# Point mutations in a minibinder against an orphan Marinomonas protein

The target was an orphan protein from unclassified Marinomonas.

Target sequence: MFSLGCAYRHAKTVFILPTPPKGEYLVDPNGHLNQPCVADIIAQDGNHWRKILTIMAKLTAGKMDWREYRDTRLIQESECVLFQMPEYLDQDKRYYVCGGQMQSLVKETRDFIQLDEKGLIKVDQNLIFCPYPDYRQFPNKLIDLNLAYLNQVLENK

Starting minibinder: GLSPEEQREIEQFKYFASKKAALRAIIRAGPNSPAGQLAKIQLYEVQQEQIEVEEKEMEEGVEYSEEAKRIGTALDAEDIADQ

This is the structural model for those sequences.
């Protein structure tokens, strides 16, 4: 399965989005094709993708500053983007299914926990339904709810 | 209606989009001309200014109404099409 960022088999975090960037960045399953850094994607695919990558960084940076994480670490070793739903979910990975289009592809009945009042972020184990990663649709408040939940789950283990 | 913060963000985006469109038109008219070469430099500078402003807003965590989200999506699409 081709991915943007690290090879899917190596990813700990997987973002599921509907539309790939225009540039030729996709990595084959073995990671033998060109893997661009974030700067390459921003230079070639512009501000729209800078916004997507920013939201991804805020979700994955942990204790690191999100701008530093985006610019030096994001998608290099631990994160990838897929543009289709994988046939099976790997229990060792975390999946962000972004936006209604991609979420509609999940046919299996799920027992979601809603993290916000409107149900914009909801979680079933390692599967997270969330807004499309645009800062107007996916504000810091929702990002913070997601991170607080994940931190709570980790503390209880 | 839009909040004052939402109105400022939308007008700011329109300001940057308008500046970039004007510079891109100069570039398209003569990319190797002196005016086109200057416009490329100016376009890069406007893009960096927009990035700096937007990333500061992302740190502050402005919340958007559904109306502002719809307007922003349409403006993003127009800017992408101009690019």
């Amino acid at each position: 399965m081709f991915s943007l960022g690290c090879a899917y088999r190596h990813a700990k975090t997987v973002f599921i989005l509907p539309t790939p960037p225009k540039g030729e960045y996709l990595v084959d399953p073995n990671g033998h094709l060109n893997q661009p850094c974030v700067a390459d994607i921003i230079a070639q695919d512009g501000n729209h993708w800078r916004k997507i990558l920013t939201i991804m960084a805020k979700l994955t940076a942990g204790k690191m500053d999100w701008r530093e994480y985006r610019d030096t670490r994001l998608i290099q070793e631990s994160e990838c983007v897929l543009f289709q739903m994988p046939e099976y979910l790997d229990q060792d990975k975390r999946y962000y299914v972004c936006g209604g289009q991609m979420q509609s592809l999940v046919k299996e009945t799920r027992d979601f926990i809603q993290l916000d009042e409107k149900g914009l972020i909801k979680v079933d184990q390692n599967l997270i339904f969330c807004p499309y990663p645009d800062y107007r649709q996916f504000p810091n408040k929702l990002i913070d709810l997601n991170l607080a939940y994940l931190n709570q789950v980790l503390e209880n283990k | 209606g839009l909040s004052p913060e939402e109105q400022r963000e939308i007008e700011q985006f329109k300001y940057f989009a308008s500046k970039k469109a004007a510079l891109r038109a100069i570039i398209r008219a003569g990319p190797n001309s002196p005016a086109g070469q200057l416009a490329k430099i100016q376009l890069y500078e406007v893009q960096q200014e927009q990035i700096e402003v937007e990333e500061k807003e992302m740190e502050e965590g402005v919340e958007y109404s559904e109306e502002a989200k719809r307007i922003g999506t349409a403006l993003d699409a127009e800017d992408i099409a101009d690019q």

All structures and binding outcomes described here were predicted computationally, not measured.

## 1. D76E

With D76E, predicted association with the target improved over the starting design. In binder helix 3, aspartate had formed salt bridges with target K51 and R136; glutamate kept only the former and remained near the like-charged target D134. Binder E54 gained packing against target K51. The longer side chain may have positioned the charge better, and D76E was carried forward.

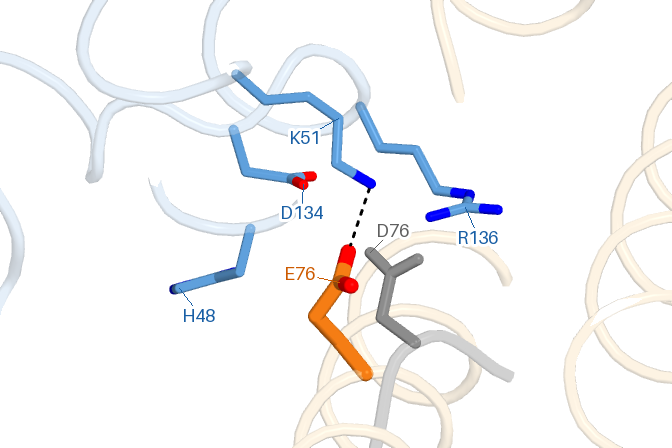
D76E with target H48, K51, D134 and R136; close-ups show the old side chain in gray, the new in orange and target residues in blue. In every panel, a dashed line is a polar contact in that particular model; the description keeps to bonds found in a majority of the models.

## 2. K69I

The K69I variant was predicted to bind about as well as the best design so far. Isoleucine in helix 3 lay against target R136 and Q137 as lysine had, suggesting that this contact did not require a positive charge. Lysine was retained.

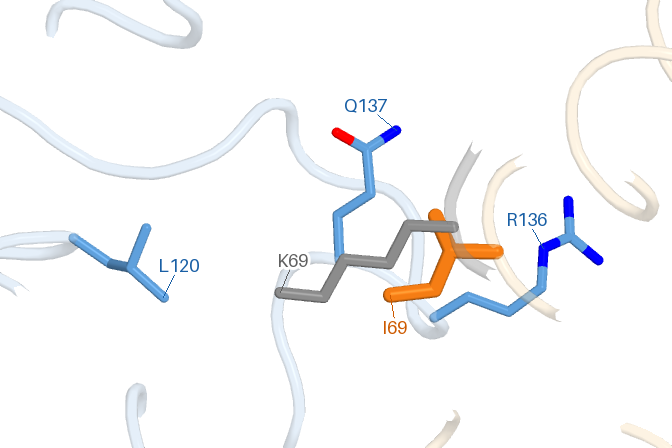
K69I with target L120, R136 and Q137.

## 3. Q83K

On evaluation, Q83K greatly impaired predicted binding. At the binder's C-terminus, both glutamine and lysine hydrogen-bonded to the backbone of target D45, so the contacts did not explain the loss.

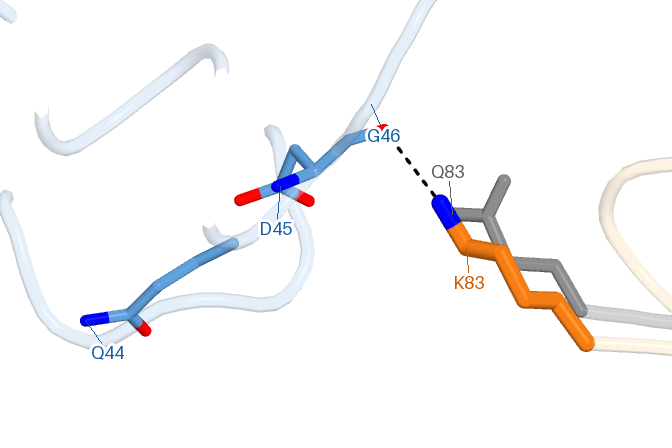
Q83K with target Q44, D45 and G46.

## 4. Y64G

For Y64G, binding was expected to be weaker than for the best design so far. The loop tyrosine had rested against target Y135 and R136, whereas glycine offered a main-chain hydrogen bond to R136. Neighboring binder residues gained backbone bonds to target N140, but these apparently could not offset losing the ring and the salt bridge from binder E63 to target K141.

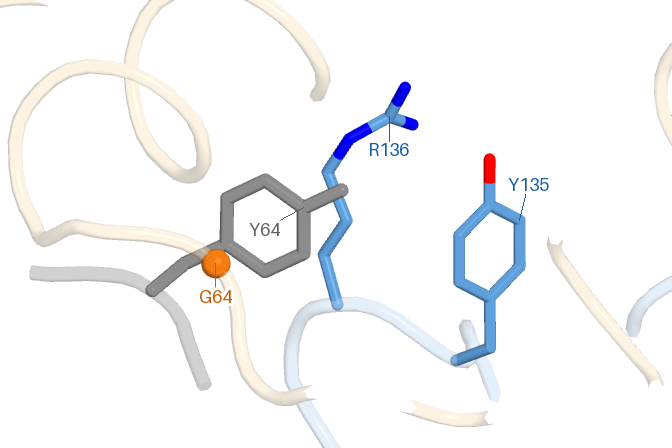
Y64G with target Y135 and R136.

## 5. E63Q

The computed effect of E63Q on binding was negative. The loop glutamate had paired with target K141, which glutamine only grazed. Because the two side chains are similar in size, the charge was probably what mattered.

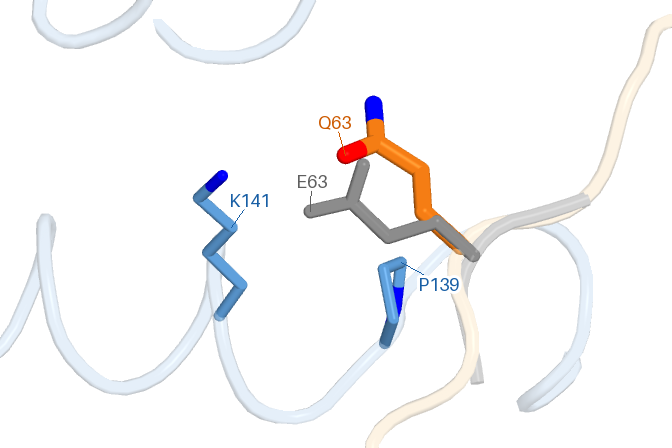
E63Q with target P139 and K141.

## 6. M58E

For M58E, modelled binding improved greatly. Methionine in helix 2 had packed against target T54 and Y135. Glutamate kept the Y135 contact and a backbone hydrogen bond to target N140, and added a salt bridge with target R50. Binder E57 also engaged target Y135 and R136. A polar residue seemed better suited to these basic surroundings, and M58E was carried forward with D76E.

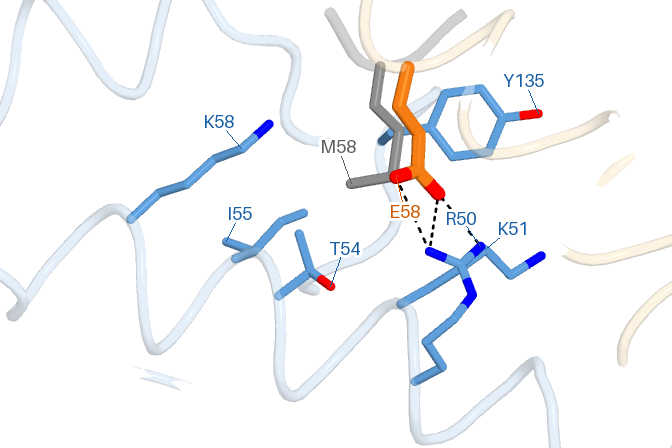
M58E with target R50, K51, T54, I55, K58 and Y135.

## 7. G61Q

With G61Q, predicted association deteriorated sharply. The loop glycine had only brushed target N140, and the variant could not be placed on the target with confidence. Glycine may have allowed a backbone conformation unfavorable for glutamine, although no reliable structure supported this inference.

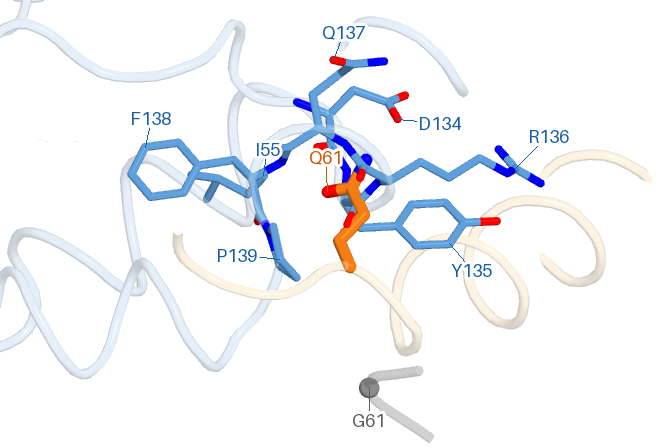
G61Q superposed on the earlier design's pose, with target I55 and D134 through P139.

## 8. K69D

The K69D variant was predicted to bind far more weakly than the best design so far. Aspartate still touched target Q137 but lost target R136 and sat near target D134. The salt bridge from binder E57 to target R136 also disappeared. Since neutral isoleucine had been tolerated, repulsion or shorter reach was a likelier cause than the missing positive charge.

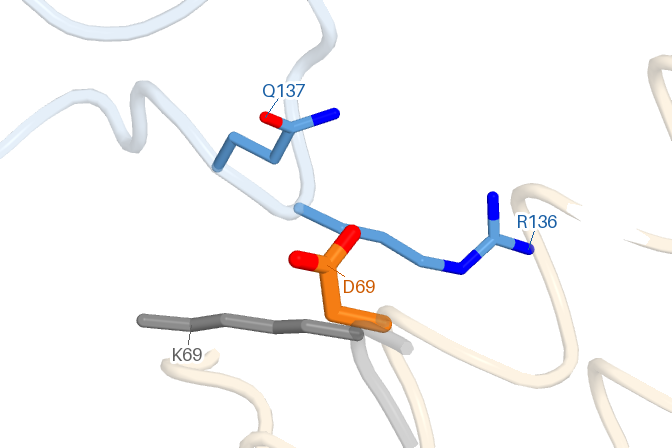
K69D with target R136 and Q137.

## 9. E58S

When evaluated, E58S hurt predicted binding. Serine preserved the contacts with target Y135 and N140 but gave up the salt bridge with target R50. The binder shifted, and its E55 no longer paired with target R67. Serine was perhaps too short to reach a polar partner.

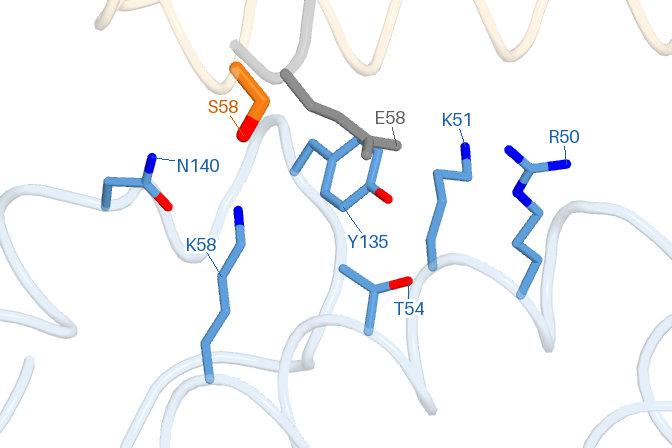
E58S with target R50, K51, T54, K58, Y135 and N140.

## 10. E58H

For E58H, expected binding was roughly on par with the best design so far. Histidine also forfeited the bridge to target R50, but it hydrogen-bonded to target K58 and the F138 backbone and packed against target K58, Y135 and P139. These contacts plausibly compensated, implying that a negative charge was not essential here. Glutamate was retained.

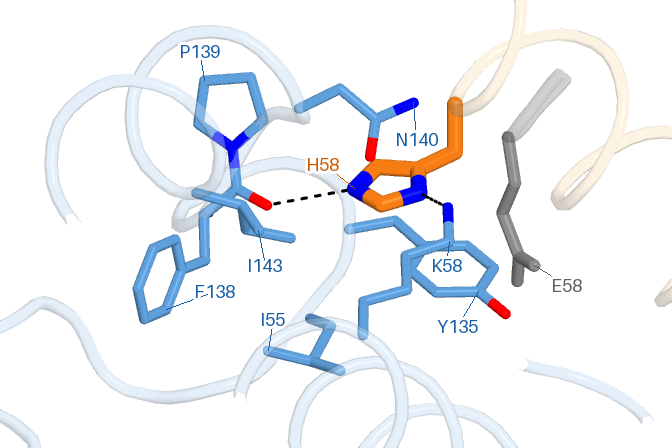
E58H with target I55, K58, Y135, F138, P139, N140 and I143.

## 11. A81F

The computed outcome of A81F was unfavorable for binding. Alanine in helix 3 had made no persistent target contact, and phenylalanine scarcely reached target K22. Binder K69 and T73 both lost hold of target Q137, so the added bulk may have disturbed the helix's seating.

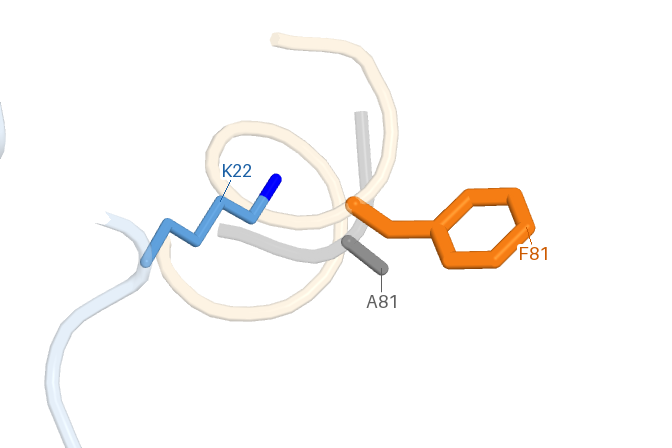
A81F with target K22.

## 12. E76G

For E76G, modelled binding deteriorated greatly. Glutamate had packed against and hydrogen-bonded to target H48 while pairing with target K51; glycine maintained none of this. Losing that anchor, possibly along with some stability in helix 3, seemed to outweigh any relief of repulsion from target D134.

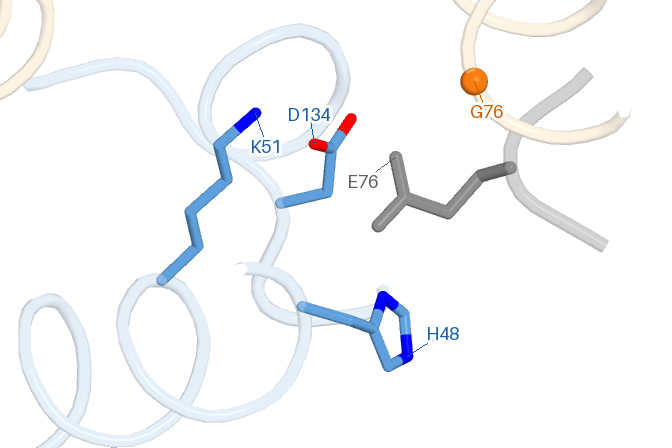
E76G with target H48, K51 and D134.

## 13. I51L

With I51L, predicted association weakened substantially. Leucine in helix 2 kept isoleucine's packing against target N47 and R50 and added target K51. However, the binder moved, and its E55 lost salt bridges with target R50 and R67. The altered branching may have pushed neighboring charges out of register.

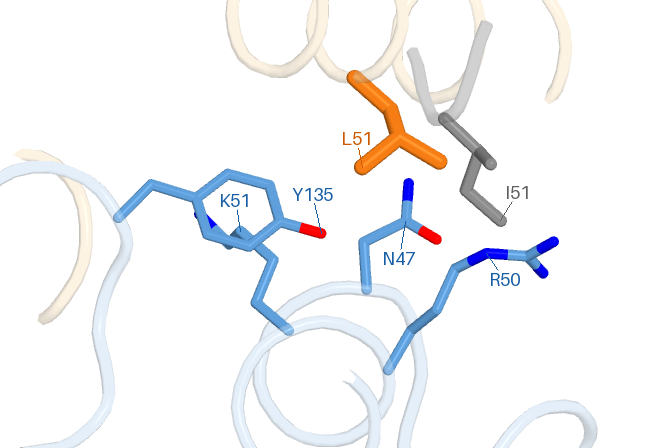
I51L with target N47, R50, K51 and Y135.

## 14. I51D

The I51D variant was predicted to bind much more weakly than the best design so far. No reliable binding arrangement emerged, leaving aspartate's contacts unknown. Isoleucine's packing against target N47 and R50 probably depended on nonpolar surface that a short acid could not supply, even beside an arginine.

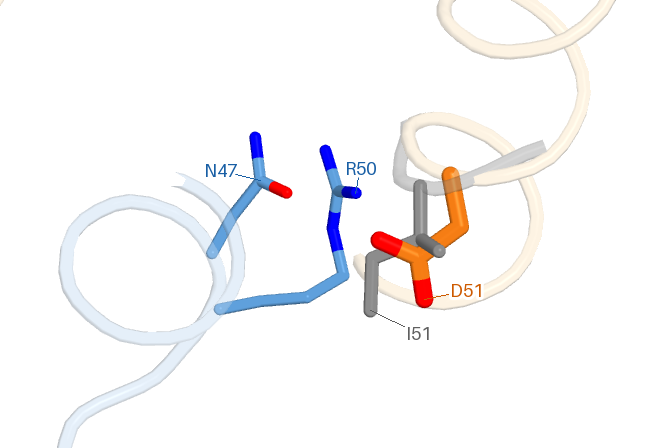
I51D superposed on the earlier design's pose, with target N47 and R50.

## 15. Y64E

On evaluation, Y64E severely reduced predicted binding. Glutamate touched target R136 without forming a salt bridge and lost tyrosine's contact with target Y135. Binder E57 also lost its bonds to both residues. Together with Y64G, this suggested that the loop position needed an aromatic ring's broad surface.

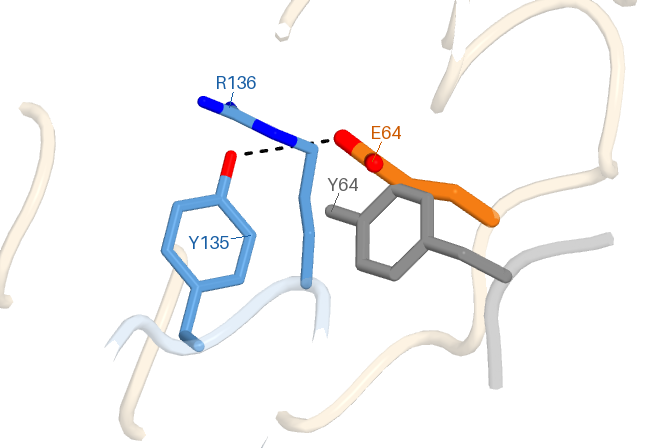
Y64E with target Y135 and R136.

## 16. I51W

For I51W, binding was expected to fall below that of the best design so far. Tryptophan retained packing against target N47 and R50, extended to target I42 and G46, and hydrogen-bonded to N47. These richer contacts did not explain the decline, although all the replacements pointed to a preference for isoleucine's shape.

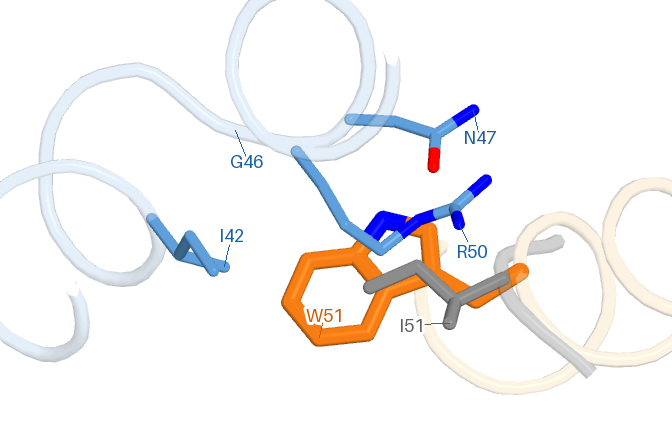
I51W with target I42, G46, N47 and R50.

## 17. K69R

The computed result for K69R was a loss in binding. Arginine preserved both lysine's charge and its packing against target R136 and Q137. The contacts offered no clear cause; the bulkier guanidinium group may have fitted less comfortably beside a target arginine.

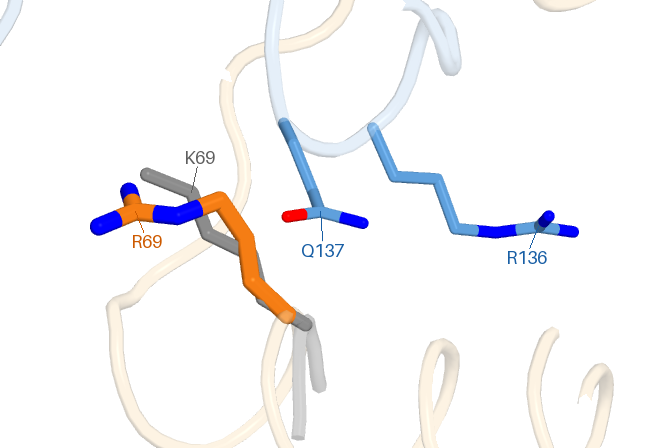
K69R with target R136 and Q137.

## 18. E59Y

For E59Y, modelled binding declined steeply. Glutamate in helix 2 had made only marginal contact with target R67. Tyrosine lay against target D65, W66 and R67 and hydrogen-bonded to D65, but binder E57 lost its interactions with target Y135 and R136. The new patch apparently came at the expense of a more valuable one.

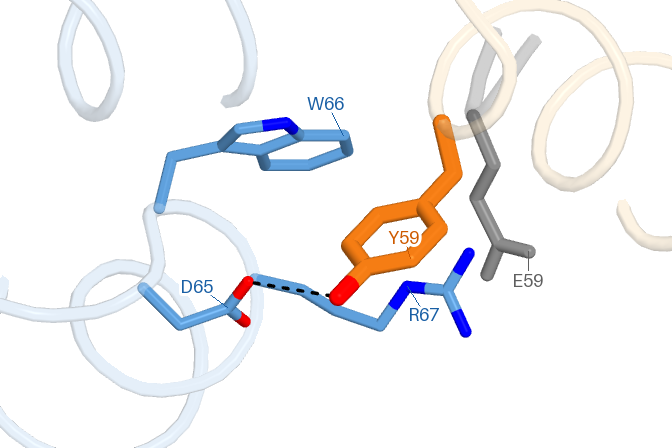
E59Y with target D65, W66 and R67, the earlier binder superposed on the new pose.

## 19. F13M

With F13M, predicted association improved. Phenylalanine in helix 1 had lacked a stable target contact, whereas methionine packed against target R136. The flexible side chain may have adapted more readily to the arginine, and F13M was kept.

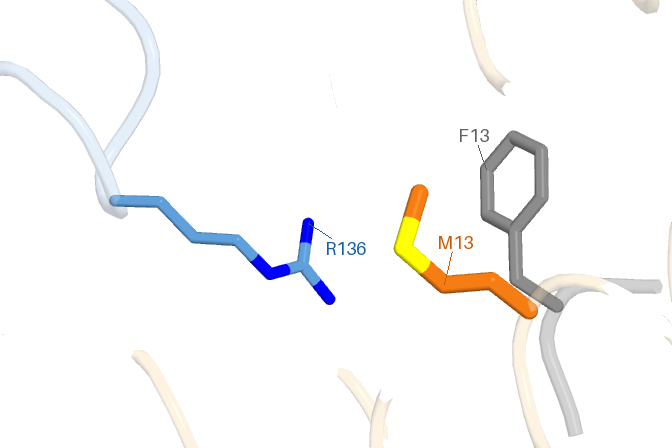
F13M with target R136.

## Final design and target preferences

The best design overall combined F13M, M58E and D76E. It had a confidently modelled interface and was predicted to bind far better than the starting design.

Final sequence: GLSPEEQREIEQMKYFASKKAALRAIIRAGPNSPAGQLAKIQLYEVQQEQIEVEEKEEEEGVEYSEEAKRIGTALEAEDIADQ

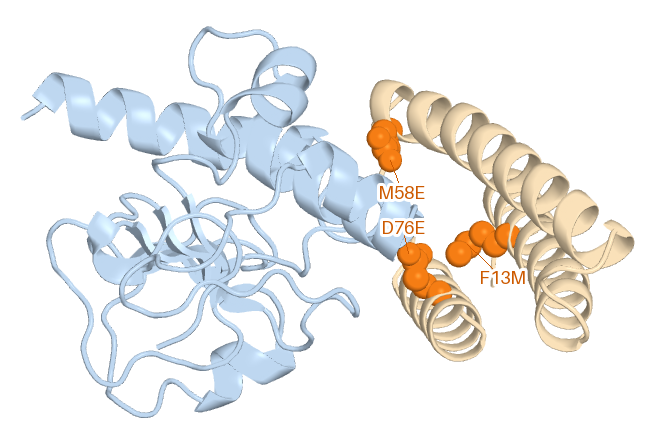
The final complex, with the target in pale blue, the binder in pale orange and side chains differing from the start as orange spheres.

The predictions favored an acidic binder face against this basic site: E54 and E76 paired with target K51, E55 with target R50 and R67, E57 with target R136, and E63 with target K141. Glutamate was preferred to aspartate or glycine at binder position 76. Binder position 58 favored a polar side chain with sufficient reach, either glutamate or histidine.

For packing, they favored binder I51 against target N47 and R50, aromatic Y64 against target Y135 and R136, flexible M13 against target R136, and lysine or isoleucine at 69 against target R136 and Q137.

On the binder, the predictions disfavored replacing I51 or Y64, glutamine at 61 or 63, aspartate or arginine at 69, lysine at 83, and the aromatic residues tried at 59 and 81. Neither extra negative charge nor extra contacts alone ensured better predicted binding.